# Mutational analysis of a minibinder against a putative bacterial nucleotidyltransferase

Target sequence: MDRLETITIDKIVKLVISAAAPEKILLFGSRARGDHARNSDIDILILKKKLKNARKLTANLYKSFLAENISVPVDLLAIDYDRYAELKNENGYIYKTIAREGQVLYG

Starting binder, 78 residues: MNKEEAIDLAAAIVYLMGGGEMSYEEARKLVKKLDLKQLIAFAKIGIRVLKRYSKGDKTAEKYIKEFERKIKKIEKSQ

In silico complex, binder last:
């Protein structure tokens, strides 16, 4: 990861913590694998206990990212912590791949 | 011209994601500081996110198809 990418990811993590107080944040996709193109998306998984409205949390975070001048493309995925624990061992869900290949950014 | 269309598209996406908690004008203000390339990239991400949360919602699926068409039009105009 280059220096600007690291600074940007750290800022994303801080904004997610402030907004959601999540249990865990993972980087996934090509950047977690290390095979990404220079301008590929930053793929972020947010694990929050008792998550009731992933759409609302995601919308609020995109608002915060724009307000804080994070202009790099970020793809946010939010899921209930206990639901993720169930699905990460199931074939057919992206969560198994994320559990295998993801990089823990927080938690 | 293309930037204005891209701003309006990105704003519509943010507005729809907000679920009534954000005005269209607030959404527009947030996205208009992006350049055209950033607006297109953001709109593509926003469409993916909307698809994720709108399965089975035929009204939302109709809007998503219109957003995809608008992105293609904007990209062709470059």
């Amino acid at each position: 990861m280059d220096r600007l990418e690291t600074i940007t990811i750290d800022k994303i993590v801080k904004l997610v913590i402030s907004a959601a107080a999540p249990e865990k944040i993972l980087l996934f996709g090509s950047r977690a694998r290390g095979d990404h193109a220079r301008n590929s998306d930053i793929d972020i998984l947010i694990l929050k206990k008792k998550l009731k409205n992933a759409r609302k949390l995601t919308a609020n975070l995109y608002k915060s990212f724009l307000a804080e001048n994070i202009s790099v493309p970020v793809d946010l995925l939010a899921i209930d912590y206990d639901r993720y624990a169930e699905l990460k061992n199931e074939n057919g869900y992206i969560y198994k791949t994320i559990a295998r290949e993801g990089q823990v950014l927080y938690g | 011209m293309n930037k204005e269309e891209a701003i309006d598209l990105a704003a519509a996406i943010v507005y729809l994601m907000g679920g009534g908690e954000m005005s269209y004008e607030e959404a527009r203000k947030l996205v208009k500081k992006l350049d055209l390339k950033q607006l297109i990239a953001f709109a593509k991400i926003g469409i993916r996110v909307l698809k994720r949360y709108s399965k089975g919602d035929k009204t939302a699926e109709k809007y998503i198809k219109e957003f995809e068409r608008k992105i293609k039009k904007i990209e062709k105009s470059q």

The site on the target comprised a helical face spanning A54 to A67, a loop from N69 to P73, a strand from V74 to L77, and the loop residues N39 and D41. Binder helices 1 and 2 and their adjoining loops lay against the helical face, while helix 3 also reached the loop and strand.

All structures and binding effects reported here were computed, not measured. Each round mutated the best design so far, termed the parent.

## Round 1. G19L/R48I

Swapped into the parent, G19L/R48I impaired predicted binding. The new loop leucine rested against target R55 and A59, but isoleucine in helix 3 could not reproduce the salt bridges from binder R48 to target D41 and D75. Losing those charge pairs probably outweighed the added packing.

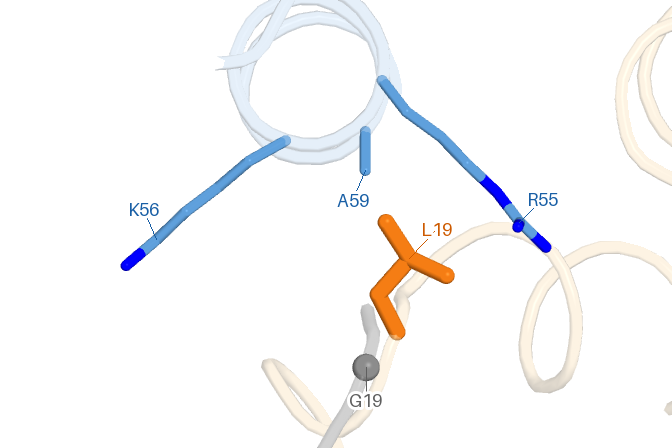
G19L near target R55, K56 and A59, with the old side chain gray, the new one orange and target residues blue. Here and below, any dashes link polar atoms that lie close in one sampled model; the text goes by what most predictions agree on, which may be fewer bonds.

## Round 2. V31A/L34Q

Introducing V31A/L34Q gave much looser predicted binding, with no reliable placement on the target. Binder L34, in a loop, had leaned on target L66, which V31 in helix 2 only grazed. A smaller side chain and a polar one may have weakened this hydrophobic patch or the binder's fold.

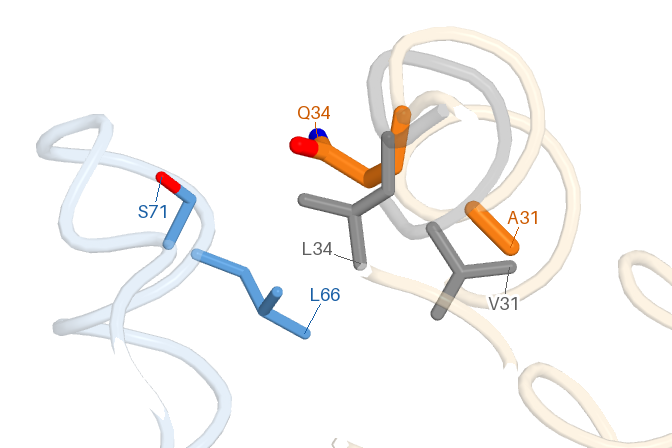
V31A/L34Q laid onto the parent's pose, near target L66 and S71.

## Round 3. V31W/R52Y

With V31W/R52Y included, the binder was predicted to fall far below the parent, and its position was uncertain. Binder R52 in helix 3 had formed a salt bridge with target D75, hydrogen-bonded to the L76 backbone and contacted L77. Tyrosine lacks the charge for that bridge, although the bulky tryptophan may also have contributed.

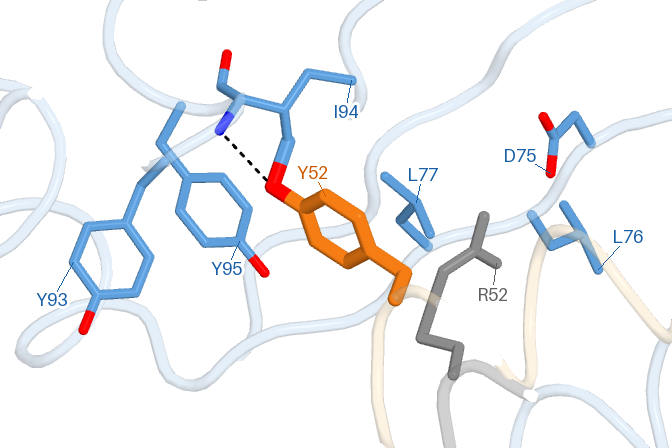
R52Y near target D75, L76 and L77.

## Round 4. K33W/R48Y

The K33W/R48Y variant showed far poorer predicted binding and could not be docked convincingly. Binder K33, in a loop, had donated a hydrogen bond to the target L66 backbone, and R48 had paired with target D41 and D75. Neutral aromatic rings were probably poor substitutes for these flexible, charged side chains.

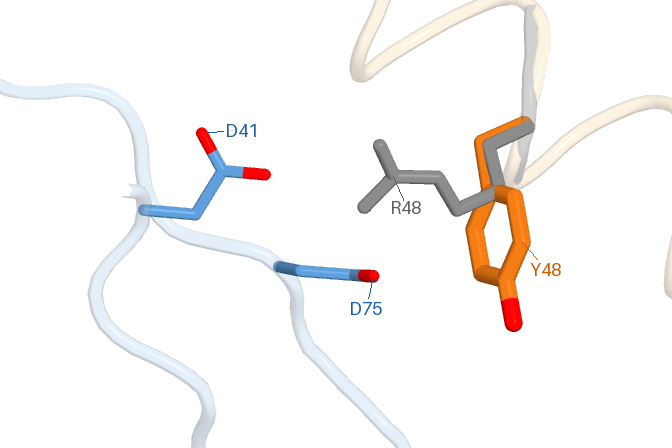
R48Y laid onto the parent's pose, near target D41 and D75.

## Round 5. M17K/K33Y

M17K/K33Y severely impaired predicted binding, leaving no dependable model of the complex. Binder M17 in helix 1 had nestled against target Y62, so lysine may have put a charge into a hydrophobic contact. Its effect could not be separated from the removal of binder K33, the hydrogen-bond donor to target L66.

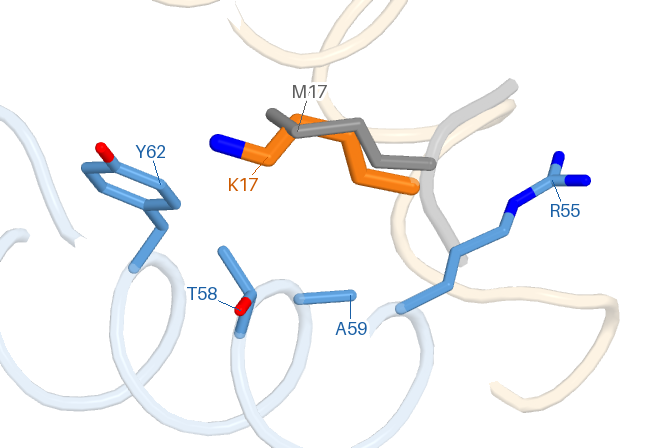
M17K laid onto the parent's pose, near target R55, T58, A59 and Y62.

## Round 6. F42W/I45V

Introducing F42W/I45V into helix 3 gave much tighter predicted binding. Binder F42 had contacted target L66, whereas tryptophan also reached Y62, V72 and P73 and hydrogen-bonded to the backbone of I70 and S71. Its larger ring system and indole NH apparently suited a hydrophobic pocket edged by exposed backbone.

The smaller binder V45 kept contact with target D41, P73 and D75 but gave up Y62, perhaps making room for the tryptophan. The pair was carried forward as the new parent.

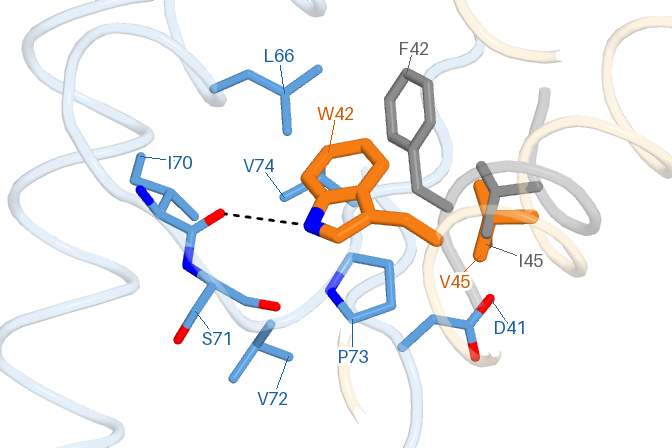
F42W/I45V near target D41, L66 and I70 to V74.

## Round 7. R48F/R52Y

Carrying R48F/R52Y, the binder was expected to underperform the parent by a wide margin. Both rings lay against target L77, but the arginines' salt bridges to target D41, D43 and D75 vanished, as did the hydrogen bond to L76. Aromatic packing seemed unable to replace charge pairing on this acidic patch.

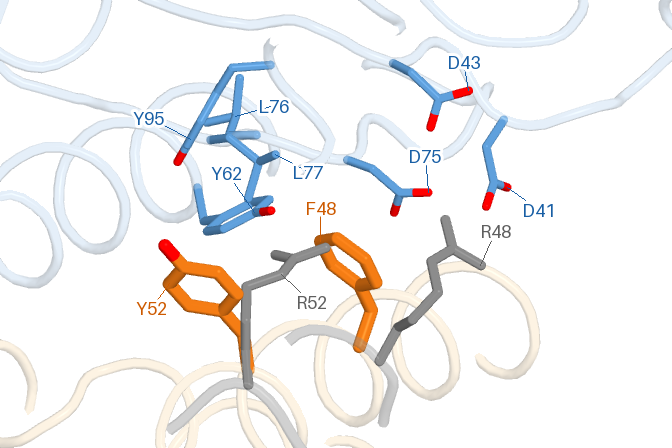
R48F/R52Y near target D41, D43 and D75 to L77.

## Round 8. K33N/R52I

The K33N/R52I variant showed far poorer predicted binding. Neither shorter side chain held a stable target contact. Hydrogen bonds from binder K33 to target L66 and N69 disappeared, along with the hold of binder R52 on target D75, L76 and L77. Either loss could have contributed.

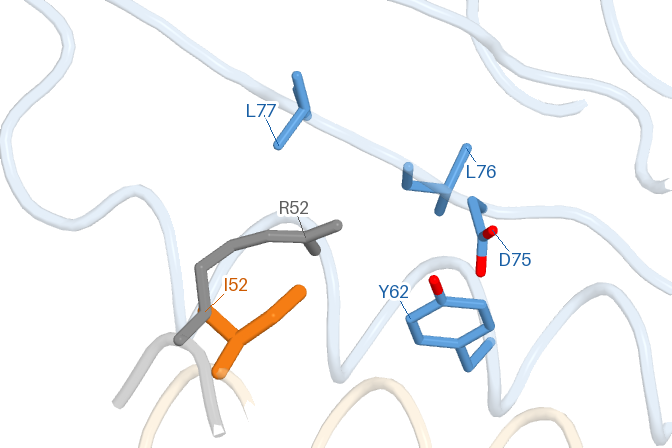
R52I near target Y62, D75, L76 and L77.

## Round 9. A41F/R52F

Placed in the parent, A41F/R52F sharply reduced predicted binding. In helix 3, binder F41 extended the alanine's contact with target P73 to V72. Binder F52 kept target L77 but lost the D75 salt bridge and L76 hydrogen bond, again suggesting that a ring could not stand in for arginine.

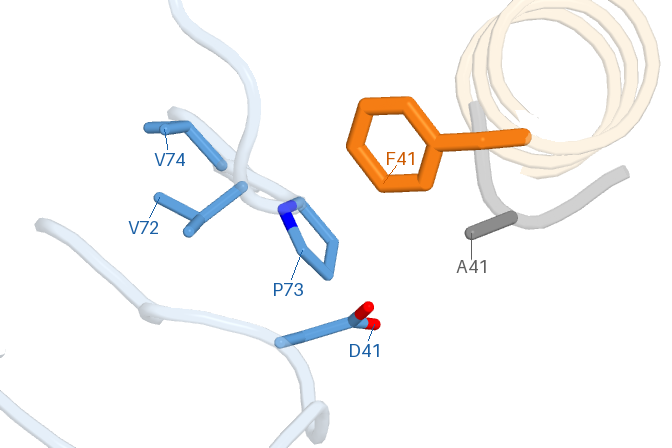
A41F near target D41, V72, P73 and V74.

## Round 10. A41G/S54N

Introducing A41G/S54N gave tighter predicted binding. Glycine largely relinquished the alanine's contact with target P73, and binder loop position 54 had no lasting target contact before or after. Binder W42 gained target F65 and V74, while R48 lost its bridge to target D43. The tryptophan may have settled deeper, but the contacts did not clearly explain the gain. This variant became the parent.

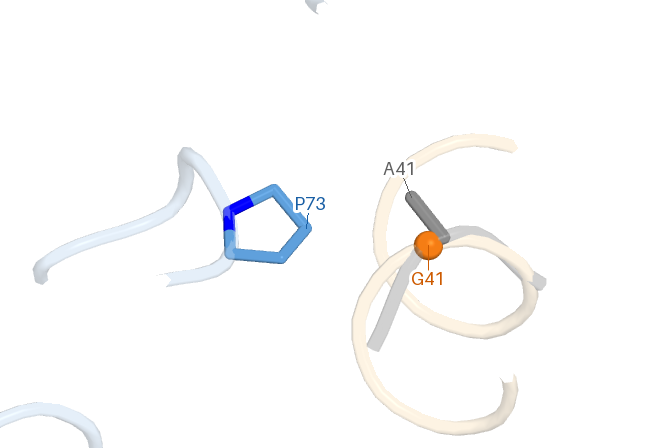
A41G near target P73.

## Round 11. L30N/L34N

With L30N/L34N present, the binder was predicted to underperform the parent. Binder N30 in helix 2 still met target L66 and A67, while position 34 shifted from brushing target L66 to brushing N69. Polar amides probably covered this hydrophobic surface less well, and binder V14 also lost contact with target L66.

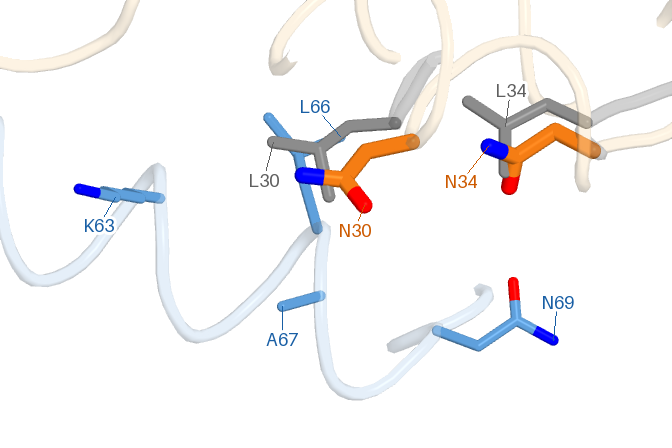
L30N/L34N near target K63, L66, A67 and N69.

## Round 12. K37S/R52L

The K37S/R52L variant showed poorer predicted binding. Binder K37 in helix 3 had only skimmed target N39, and serine made no persistent contact. Leucine at binder position 52 lost both the target D75 salt bridge and the L77 contact, making it the likelier cause.

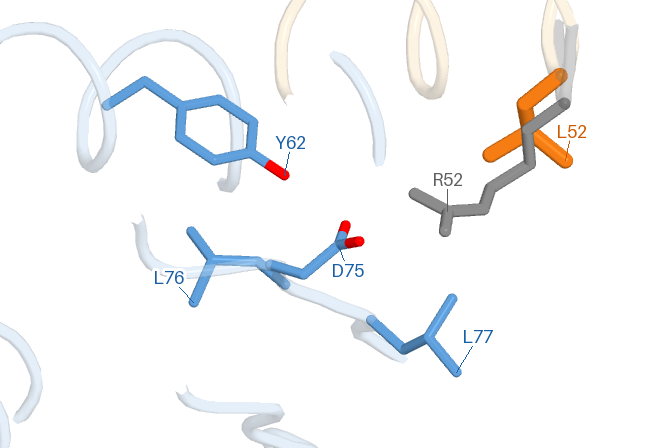
R52L near target Y62, D75, L76 and L77.

## Round 13. V14L/M17I

Swapped into helix 1, V14L/M17I did not appreciably alter predicted binding. Binder L14 still contacted target L66, and I17 still contacted target Y62. These positions appeared to tolerate exchanges among hydrophobic side chains. The parent was retained.

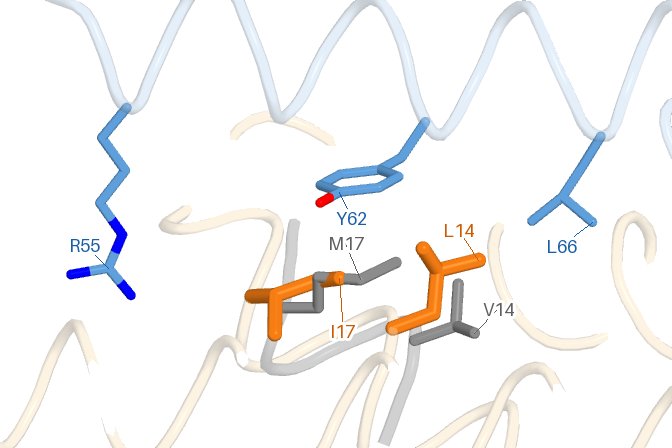
V14L/M17I near target R55, Y62 and L66.

## Round 14. L16F/G41M

Introducing L16F/G41M left predicted binding steady. Binder position 16 in helix 1 kept its hydrogen bond to target R55, which used the binder's backbone. Binder M41 gained packing against target S71, V72 and P73, but neighboring W42 lost V72 and its hydrogen bonds to the target loop. These changes may have cancelled, and the parent stayed.

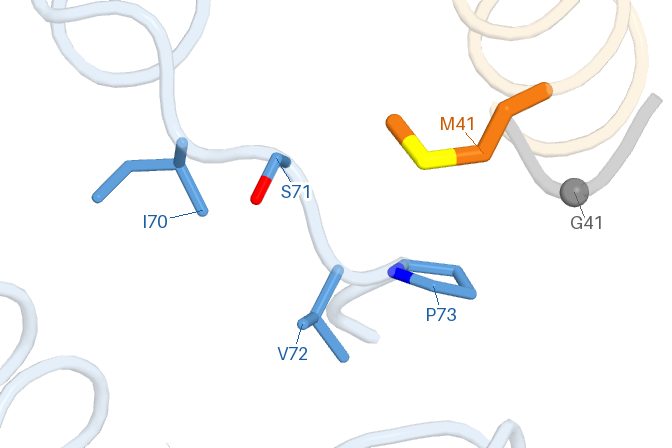
G41M near target I70, S71, V72 and P73.

## Round 15. L16M/W42Y

With L16M/W42Y, the binder was expected to trail the parent badly. Binder M16 preserved the backbone hydrogen bond to target R55. Tyrosine at position 42 still hydrogen-bonded to the target loop but no longer reached Y62, F65 or V74. Hydrogen bonding thus seemed insufficient without tryptophan's broader packing.

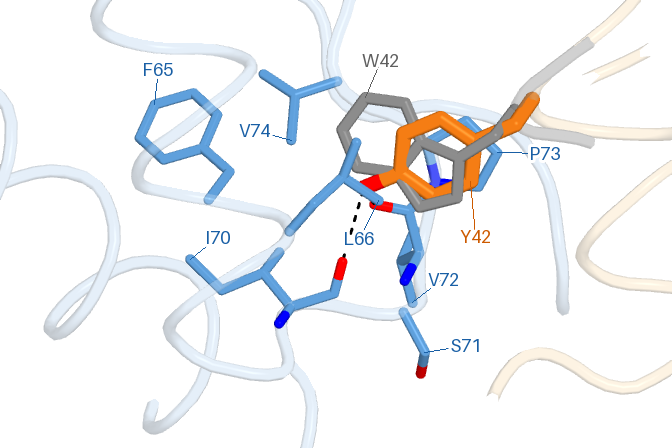
W42Y near target F65, L66 and I70 to V74.

## Round 16. V45Y/L50A

The V45Y/L50A variant showed far poorer predicted binding, and its placement was unresolved. Binder V45 had fitted against target D41, P73, V74 and D75, where tyrosine was probably too large. Binder L50 scarcely reached target R55, but shortening it may have loosened the packing of helix 3 within the binder.

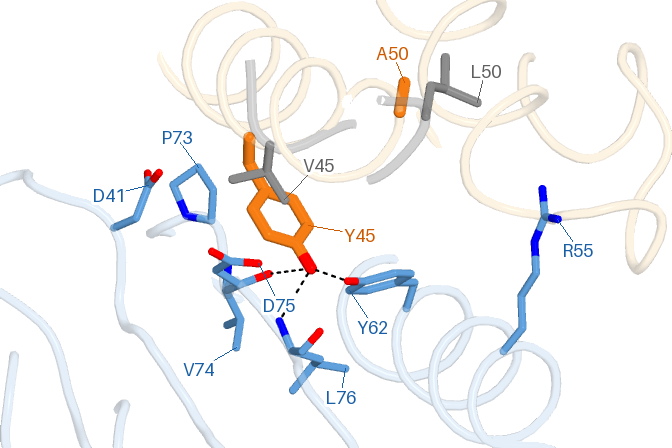
V45Y/L50A laid onto the parent's pose, near target D41, R55, Y62 and P73 to L76.

## Round 17. L30M/W42I

L30M/W42I greatly impaired predicted binding. Binder M30 kept target L66 and A67 and added K63. Isoleucine at position 42, however, made only glancing contact with target L66, S71 and P73 and lost the hydrogen bonds. An underfilled pocket was the likeliest explanation.

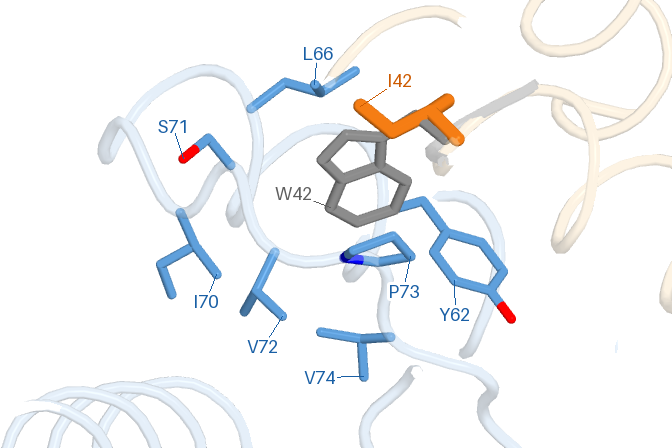
W42I near target Y62, L66 and I70 to V74.

## Round 18. K33E/R48I

Introducing K33E/R48I gave looser predicted binding. Binder K33 touched target L66, A67 and N69 only lightly in this parent, and glutamate held no stable contact. R48I again removed the salt bridges to target D41 and D75, the more probable source of the decline.

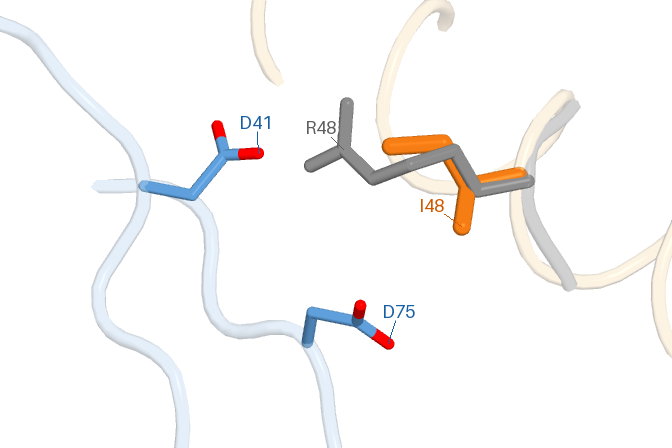
R48I near target D41 and D75.

## Final design

The best design came from round 10 and carried A41G/F42W/I45V/S54N. It was predicted to bind far better than the starting binder, with a confidently modelled interface.

Final sequence: MNKEEAIDLAAAIVYLMGGGEMSYEEARKLVKKLDLKQLIGWAKVGIRVLKRYNKGDKTAEKYIKEFERKIKKIEKSQ

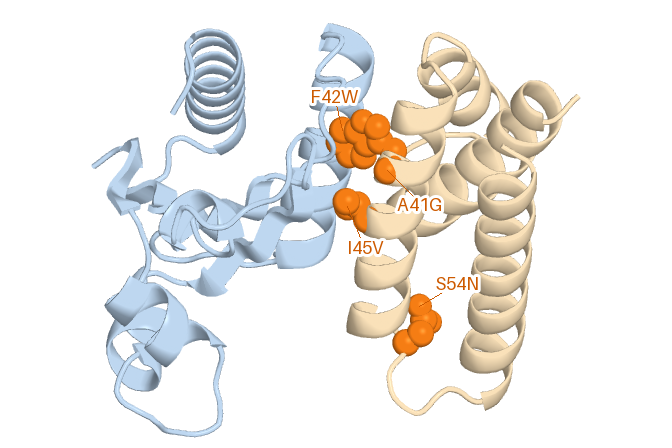
The final complex, with the target pale blue, the binder pale orange and side chains that differ from the start as orange spheres.

## What the predictions favor

Because mutations came in pairs, the role of each position remained an inference. The predictions favored tryptophan at binder position 42, filling the pocket formed by target Y62, F65, L66 and V72 to V74 and hydrogen-bonding to the adjacent loop backbone. They also favored a compact hydrophobic side chain such as valine at position 45, and arginines at 48 and 52 facing target D41 and D75. Every variant that replaced either arginine was predicted to bind less well.

Around target Y62 and L66, hydrophobic side chains were preferred at binder positions 14, 17, 30 and 34, with some freedom of shape at 14 and 17. Glycine at 41 accompanied the best result, while extra packing there brought no evident benefit. The predictions argued against neutral replacements for the arginines, a smaller residue at 42, a bulky ring at 45, and polar or charged groups on the hydrophobic face.